Interviewer: Which surface of the target does the binder cover?

Designer: A mostly helical patch and neighbouring loops on a site-specific integrase from Streptosporangiaceae, where nonpolar side chains lie among arginines. Every verdict on binding comes from scoring a predicted interface, so structures and outcomes alike are computed, not measured.

Interviewer: The target sequence is: MAARRGGASVPRGRCIALIPYYAGARISEVVRLDTDDVQLSARKGRLRLYGKCGKFREVDIHPQLRAELQLWLDEHPNWPNADGNRALFLAVELP

The starting 67-residue minibinder is: MIEEIWKDVVEAVMNGDREALKRAARKFKRVVRRIRRRGEPFSDEVMDLKLHLMIIFQEVGIPFTPQ

Here is the predicted structure of the unmutated complex.
Amino acid sequence: MAARRGGASVPRGRCIALIPYYAGARISEVVRLDTDDVQLSARKGRLRLYGKCGKFREVDIHPQLRAELQLWLDEHPNWPNADGNRALFLAVELP
Amino acid sequence: MIEEIWKDVVEAVMNGDREALKRAARKFKRVVRRIRRRGEPFSDEVMDLKLHLMIIFQEVGIPFTPQ
Repeated sequence: MAARRGGASVPRGRCIALIPYYAGARISEVVRLDTDDVQLSARKGRLRLYGKCGKFREVDIHPQLRAELQLWLDEHPNWPNADGNRALFLAVELP
Repeated sequence: MIEEIWKDVVEAVMNGDREALKRAARKFKRVVRRIRRRGEPFSDEVMDLKLHLMIIFQEVGIPFTPQ
């Protein structure tokens, strides 16, 4: 079994911390994110956040968050259960 | 006060500083204790930060102590 690389140094944890801070996202919005909801270009990005009643909003991504999202998206295919799963944060569950 | 705790959490996670993350959680717990002593319900912001802290602690492998 490949060890999961937990800890503060992995991009996954950094993105989980940064999205609420820079995008004003609630935890329910973060756990609902799909990879399609993140659109990155060379130095910019947009994040689609889904609220109540199927409504959504799009926010510009802070450069620091963009950099971390790119790093996480590069690692996402190597994460457990990534195949066929569109969830941005695989295996995140609300307590 | 909640925004300051969130800044502390982000900085701790970005620096890989587990002790700073624990300190931020202690600040949050003091806020929670104050709200409970006043008999007030938790705001949406307080509940959201609590849930984010629980998930961040799970991510970094630190037990999140109750209370």

What do the binder mutations K7R and M14F do?

Designer: In helix 1, Lys7 grazes target Tyr21, and Met14 lies against target Arg14, Leu18 and Glu68. Predicted affinity falls sharply, with no reliable pose. A rigid ring may fit worse than flexible methionine, though either mutation could be responsible.

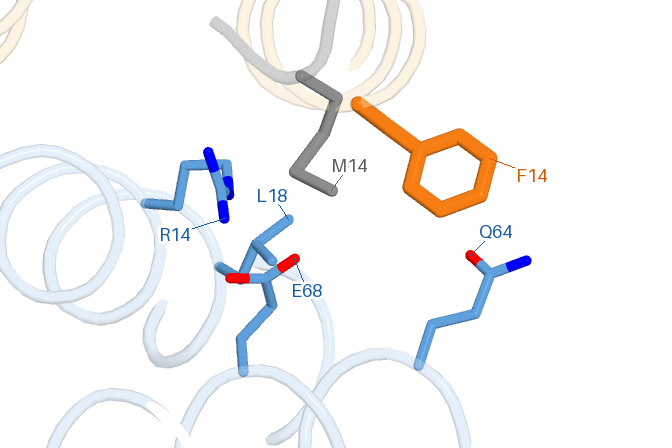
M14F beside target Arg14, Leu18 and Glu68, with the old side chain gray, the new orange and target residues blue. The close-ups each come from a single predicted structure, whose polar contacts are dashed; the discussion ignores those that don't recur across predictions.

Interviewer: And M54V with I56W?

Designer: In helix 3, Met54 meets target Pro95 and Ile56 meets target Ala17. The variant scores below the start and cannot be placed confidently. Tryptophan may be too bulky there.

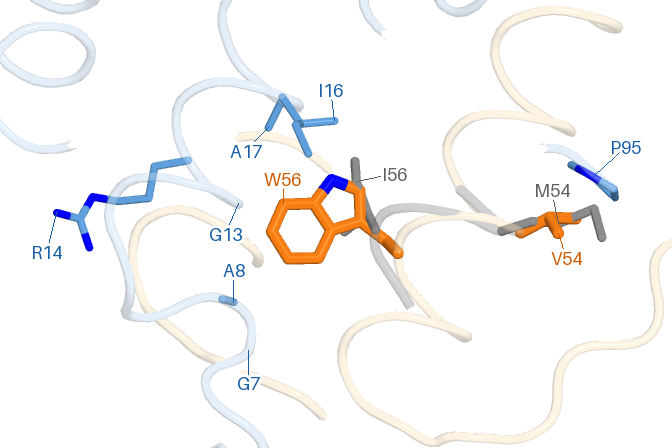
I56W and M54V near target Ile16, Ala17 and Pro95.

Interviewer: What about K7F with D48Y?

Designer: Lys7 skims target Tyr21, while Asp48 in helix 3 touches target Arg26 and Ile27, hydrogen-bonding to the latter's backbone. Predicted affinity is far lower, and the pose uncertain. Tyrosine plausibly cannot preserve that bond.

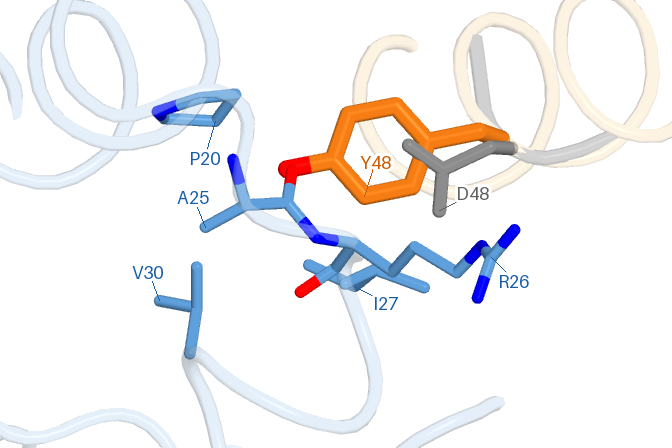
D48Y overlaid on the earlier pose, near target Arg26 and Ile27.

Interviewer: D48Q with I55L?

Designer: Asp48 has that backbone bond, and Ile55 sits against target Ile16, Ile27 and Val92. Predicted affinity rises greatly, making this the working design, on which new mutations are built. Gln48 keeps the bond, Leu55 keeps the same partners, and binder His52 gains hydrogen bonds to the backbone of target Ala25 and Ile27. Longer reach at 48 or different branching at 55 may seat the helix better.

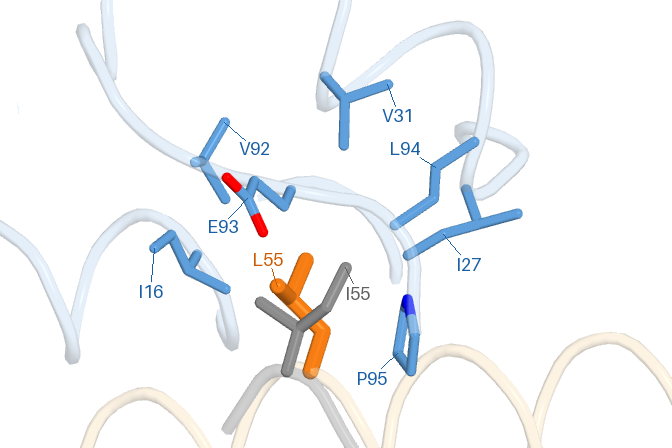
I55L among target Ile16, Ile27 and Val92.

Interviewer: How about M14N and D44W?

Designer: Met14 covers target Arg14, Leu18 and Glu68, and Asp44 in helix 3 forms a salt bridge with target Arg26. This scores far below the working design, without a dependable pose. Losing either the nonpolar cover or the charge pair could explain it.

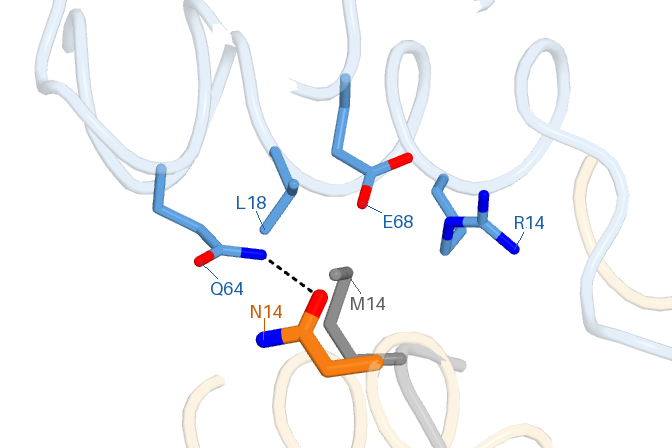
M14N near target Arg14, Leu18 and Glu68.

Interviewer: V10H with Q58R?

Designer: Val10 in helix 1 rests on target Tyr21, and Gln58 in helix 3 hydrogen-bonds to the backbone of target Glu93. Predicted affinity falls steeply, and no convincing complex emerges. Histidine may be too large and polar for valine's spot.

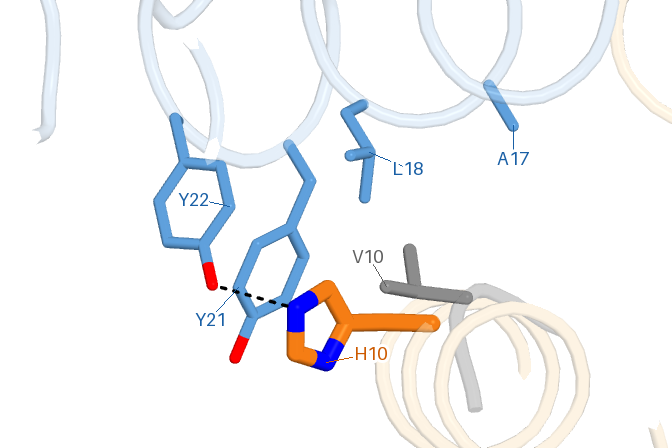
V10H beside target Leu18 and Tyr21.

Interviewer: E19R with Q48N?

Designer: Glu19 in helix 2 has no lasting target contact; Gln48 touches target Arg26 and bonds to the Ile27 backbone. Predicted affinity is lower. Asn48 keeps both contacts, but binder Asp44 loses its salt bridge and binder His52 its bond to target Ala25. The shorter amide may pull the helix out of position.

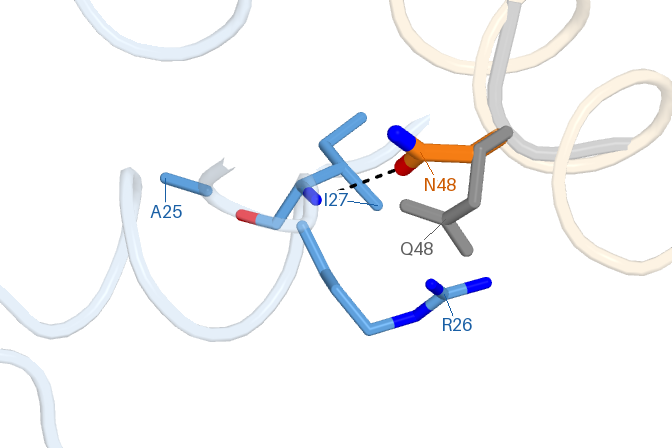
Q48N beside target Ala25, Arg26 and Ile27.

Interviewer: What happens with W6R and V60A?

Designer: Trp6 in helix 1 lies on target Pro20 and Tyr21, and Val60 in helix 3 on target Ala8. The variant scores above the working design and replaces it. Arg6 retains Tyr21, while Ala60 only brushes target Gly6. Binder His52 moves its backbone bonds to target Ile16 and Ala17, suggesting that shedding bulk at one site or both lets the binder resettle.

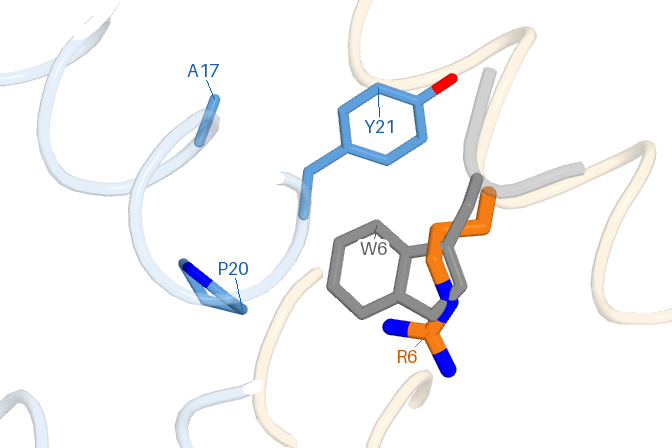
W6R near target Pro20 and Tyr21.

Interviewer: V10E with M14P?

Designer: Val10 contacts target Tyr21, and Met14 the patch around target Leu18. Predicted affinity falls a long way, leaving no trustworthy pose. Proline probably disturbs helix 1, and glutamate may bury a charge.

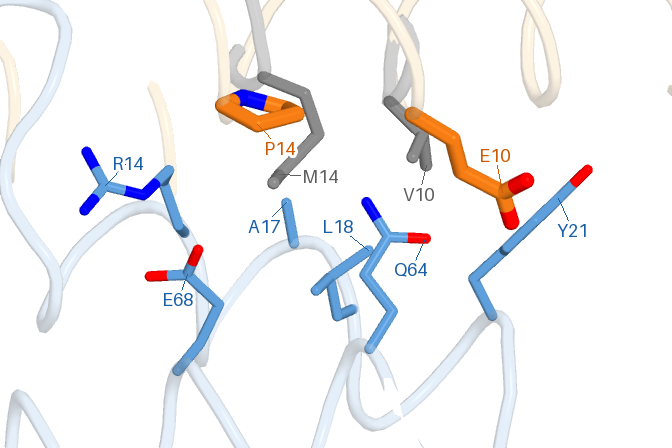
M14P and V10E overlaid on the earlier pose, near target Arg14, Leu18 and Tyr21.

Interviewer: Q48N with Q58L?

Designer: Gln48 holds target Arg26 and Ile27, while Gln58 now just reaches target Glu93. Predicted affinity is much lower. Asn48 keeps the backbone bond but leaves Arg26, and Leu58 finds no stable partner. Both asparagine variants hint that glutamine's length matters, though neither isolates it.

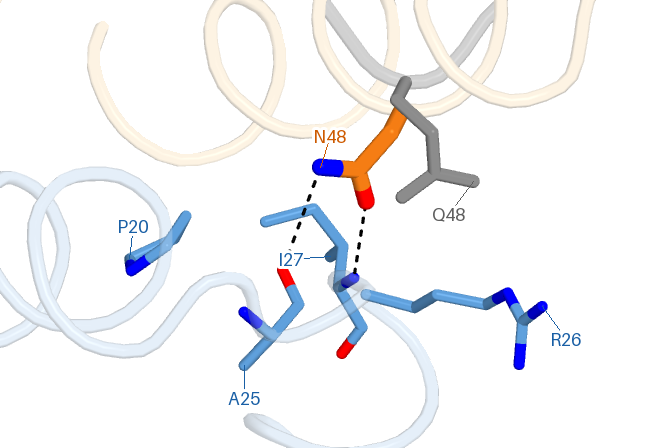
Q48N near target Pro20, Arg26 and Ile27.

Interviewer: And V13S with M14W?

Designer: Val13 in helix 1 nestles against target Arg14 and Ala17, beside Met14 on its Leu18 patch. The pair scores far below the working design. Ser13 makes a backbone hydrogen bond to target Arg14, and Trp14 adds target Tyr22 and Gln64. These gains apparently cannot offset lost valine packing or the strain of a large ring.

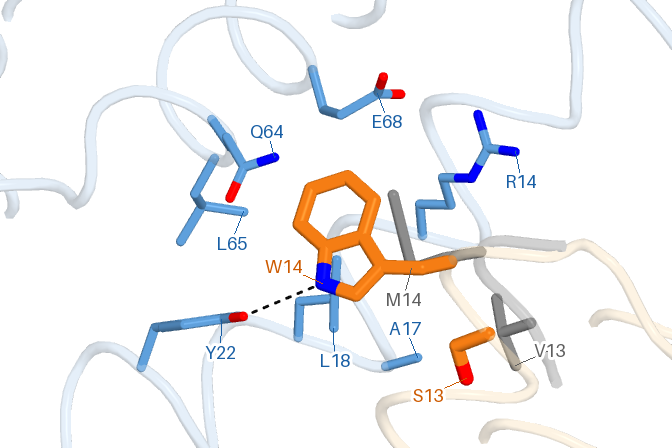
M14W and V13S near target Arg14, Ala17, Leu18 and Tyr22.

Interviewer: I56Y with E59D?

Designer: Ile56 touches target Ala17; Glu59, also in helix 3, touches target Ile16 and salt-bridges to Arg12. Predicted affinity falls heavily. Both new residues bond to target backbone, but the salt bridge disappears and binder Arg6 and Val10 leave target Tyr21. The larger ring or shorter acid may tilt the binder.

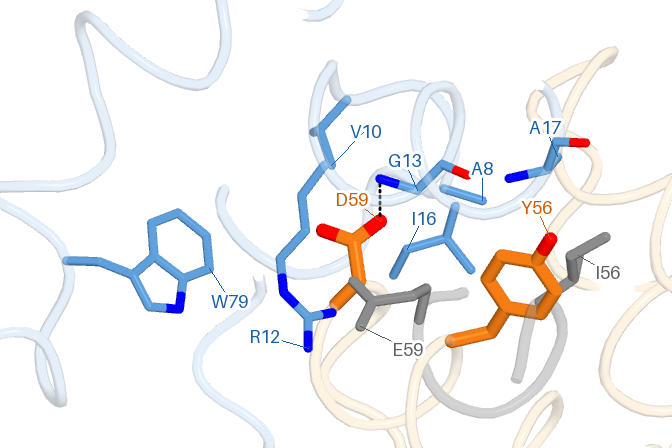
E59D and I56Y near target Arg12, Gly13, Ile16 and Ala17.

Interviewer: Q48M with G61A?

Designer: Gln48 bonds to the backbone of target Ile27, and Gly61, in a loop, grazes target Gly6. Predicted affinity is far lower. Met48 still touches target Arg26 but lacks the bond, and Ala61 has no consistent contact. The missing amide is a likely cause.

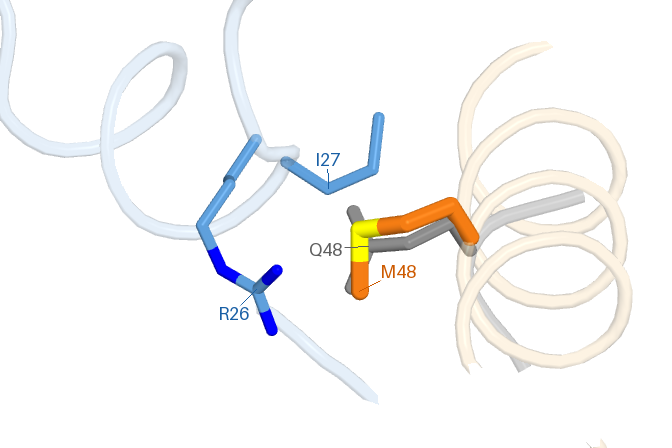
Q48M beside target Arg26 and Ile27.

Interviewer: What of D44P and L55V?

Designer: Asp44 pairs with target Arg26, and Leu55 spans target Ile16, Ile27 and Val92. Predicted affinity falls sharply. Pro44 loses the salt bridge and Val55 reaches only Ile27, so helix 3 probably loosens at both sites.

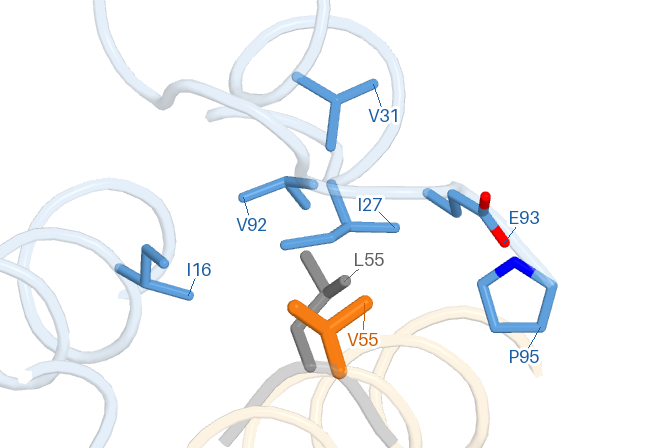
L55V among target Ile16, Ile27 and Val92.

Interviewer: V13S with D44W?

Designer: Val13 fits against target Arg14 and Ala17, and Asp44 has its bridge to target Arg26. This scores far below the working design. Ser13 makes only glancing contacts, and Trp44 leans on Arg26 without an opposite charge. Each seems a poor substitute for the original interaction.

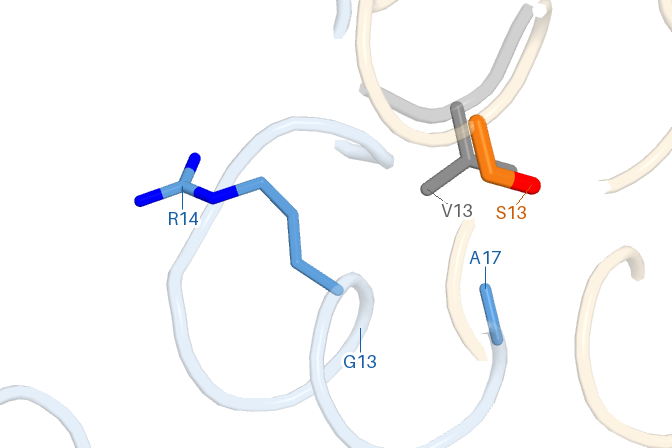
V13S near target Gly13, Arg14 and Ala17.

Interviewer: V13Y with Q48Y?

Designer: Val13 meets target Arg14 and Ala17; Gln48 meets target Arg26 and Ile27. Predicted affinity is much lower. Tyr13 trades Ala17 for target Ser9 and Gly13, Tyr48 lacks the backbone bond, and binder Asp44 loses its bridge. The rings may be too big for these sites.

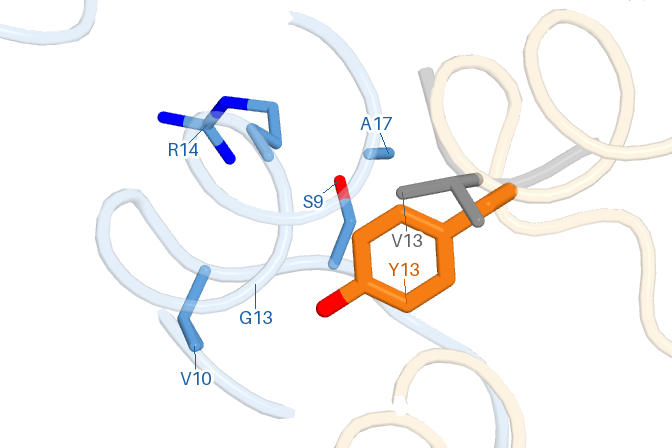
V13Y near target Ser9, Gly13, Arg14 and Ala17.

Interviewer: E3D with V13E?

Designer: Glu3 in helix 1 hardly reaches target Tyr21, while Val13 covers target Arg14 and Ala17. Predicted affinity falls steeply, with the pose unresolved. Despite the nearby arginine, this spot probably suits a nonpolar group better than an acid.

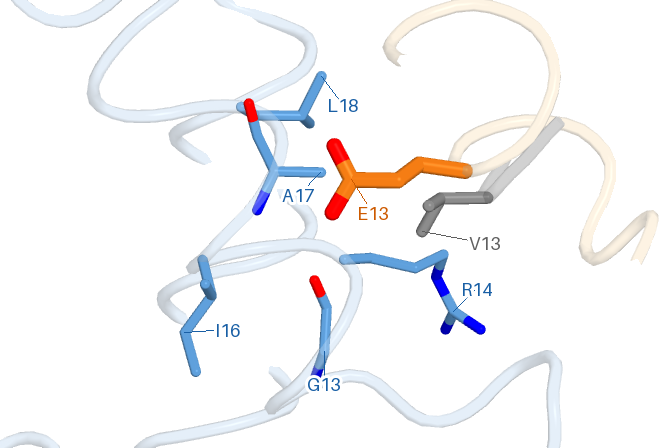
V13E overlaid on the earlier pose, near target Arg14 and Ala17.

Interviewer: How about H52Y and E59N?

Designer: His52 lies against target Ala17, Pro20 and Ile27, bonding to the Ile16 and Ala17 backbone, and Glu59 pairs with target Arg12. Predicted affinity rises, and both mutations are kept. Tyr52 preserves the packing and the Ala17 bond, Asn59 hydrogen-bonds to Arg12, and binder Leu55 gains target Val31. The larger ring may fill this nonpolar patch better, though its share cannot be separated from asparagine's.

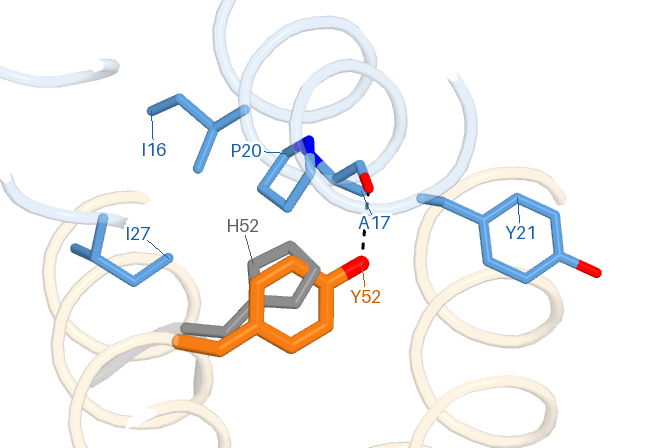
H52Y among target Ala17, Pro20 and Ile27.

Interviewer: K7Y with A60L?

Designer: Lys7 only brushes target Tyr21, and Ala60 has no persistent partner. Predicted affinity is higher, so both carry forward. Tyr7 rests against Tyr21, and binder Gln48 gains hydrogen bonds to target Ser28, although binder Leu55 loses target Ile16. Contact between the aromatic rings plausibly helps. Leu60 makes no regular contact, leaving any contribution unexplained.

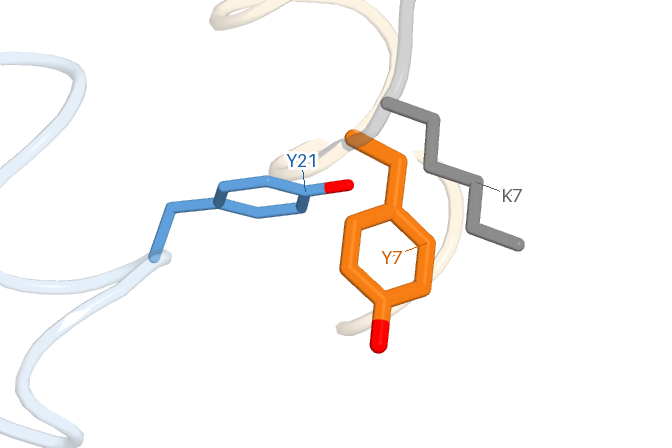
K7Y beside target Tyr21.

Interviewer: Which design comes out best overall?

Designer: That one, with predicted affinity far above the start and a confidently modelled interface. Relative to the start, it carries W6R, K7Y, D48Q, H52Y, I55L, E59N and V60L.

Its sequence is: MIEEIRYDVVEAVMNGDREALKRAARKFKRVVRRIRRRGEPFSDEVMQLKLYLMLIFQNLGIPFTPQ

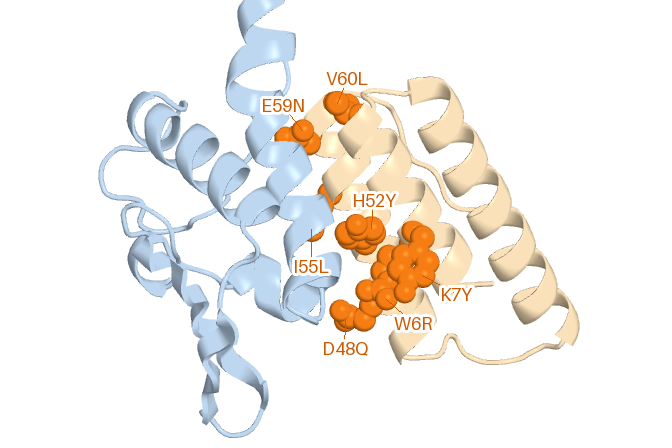
The final complex, with the target pale blue, the binder pale orange and side chains that differ from the start as orange spheres.

Interviewer: So what does this target want from a binder?

Designer: The mutations come in pairs, so individual preferences are inferences. On helix 1, the predictions favor an aromatic residue at 7 and valine at 10 against target Tyr21, compact nonpolar Val13 against target Arg14 and Ala17, and flexible Met14 over target Leu18.

On helix 3, they favor an acid at 44 for target Arg26, and glutamine at 48 to hydrogen-bond with target Ile27 and Ser28. Binder Leu51, Tyr52, Leu55 and Ile56 cover the nonpolar surface formed by target Ile16, Ala17, Pro20 and Ile27, while a neutral amide at 59 can serve target Arg12.

They disfavor charged or polar replacements at 10 and 13, large rings at 13, 14, 44, 48 and 56, shorter side chains at 48 and 55, and proline in either contacting helix. Extra contacts alone do not ensure higher predicted affinity, especially when they displace existing ones.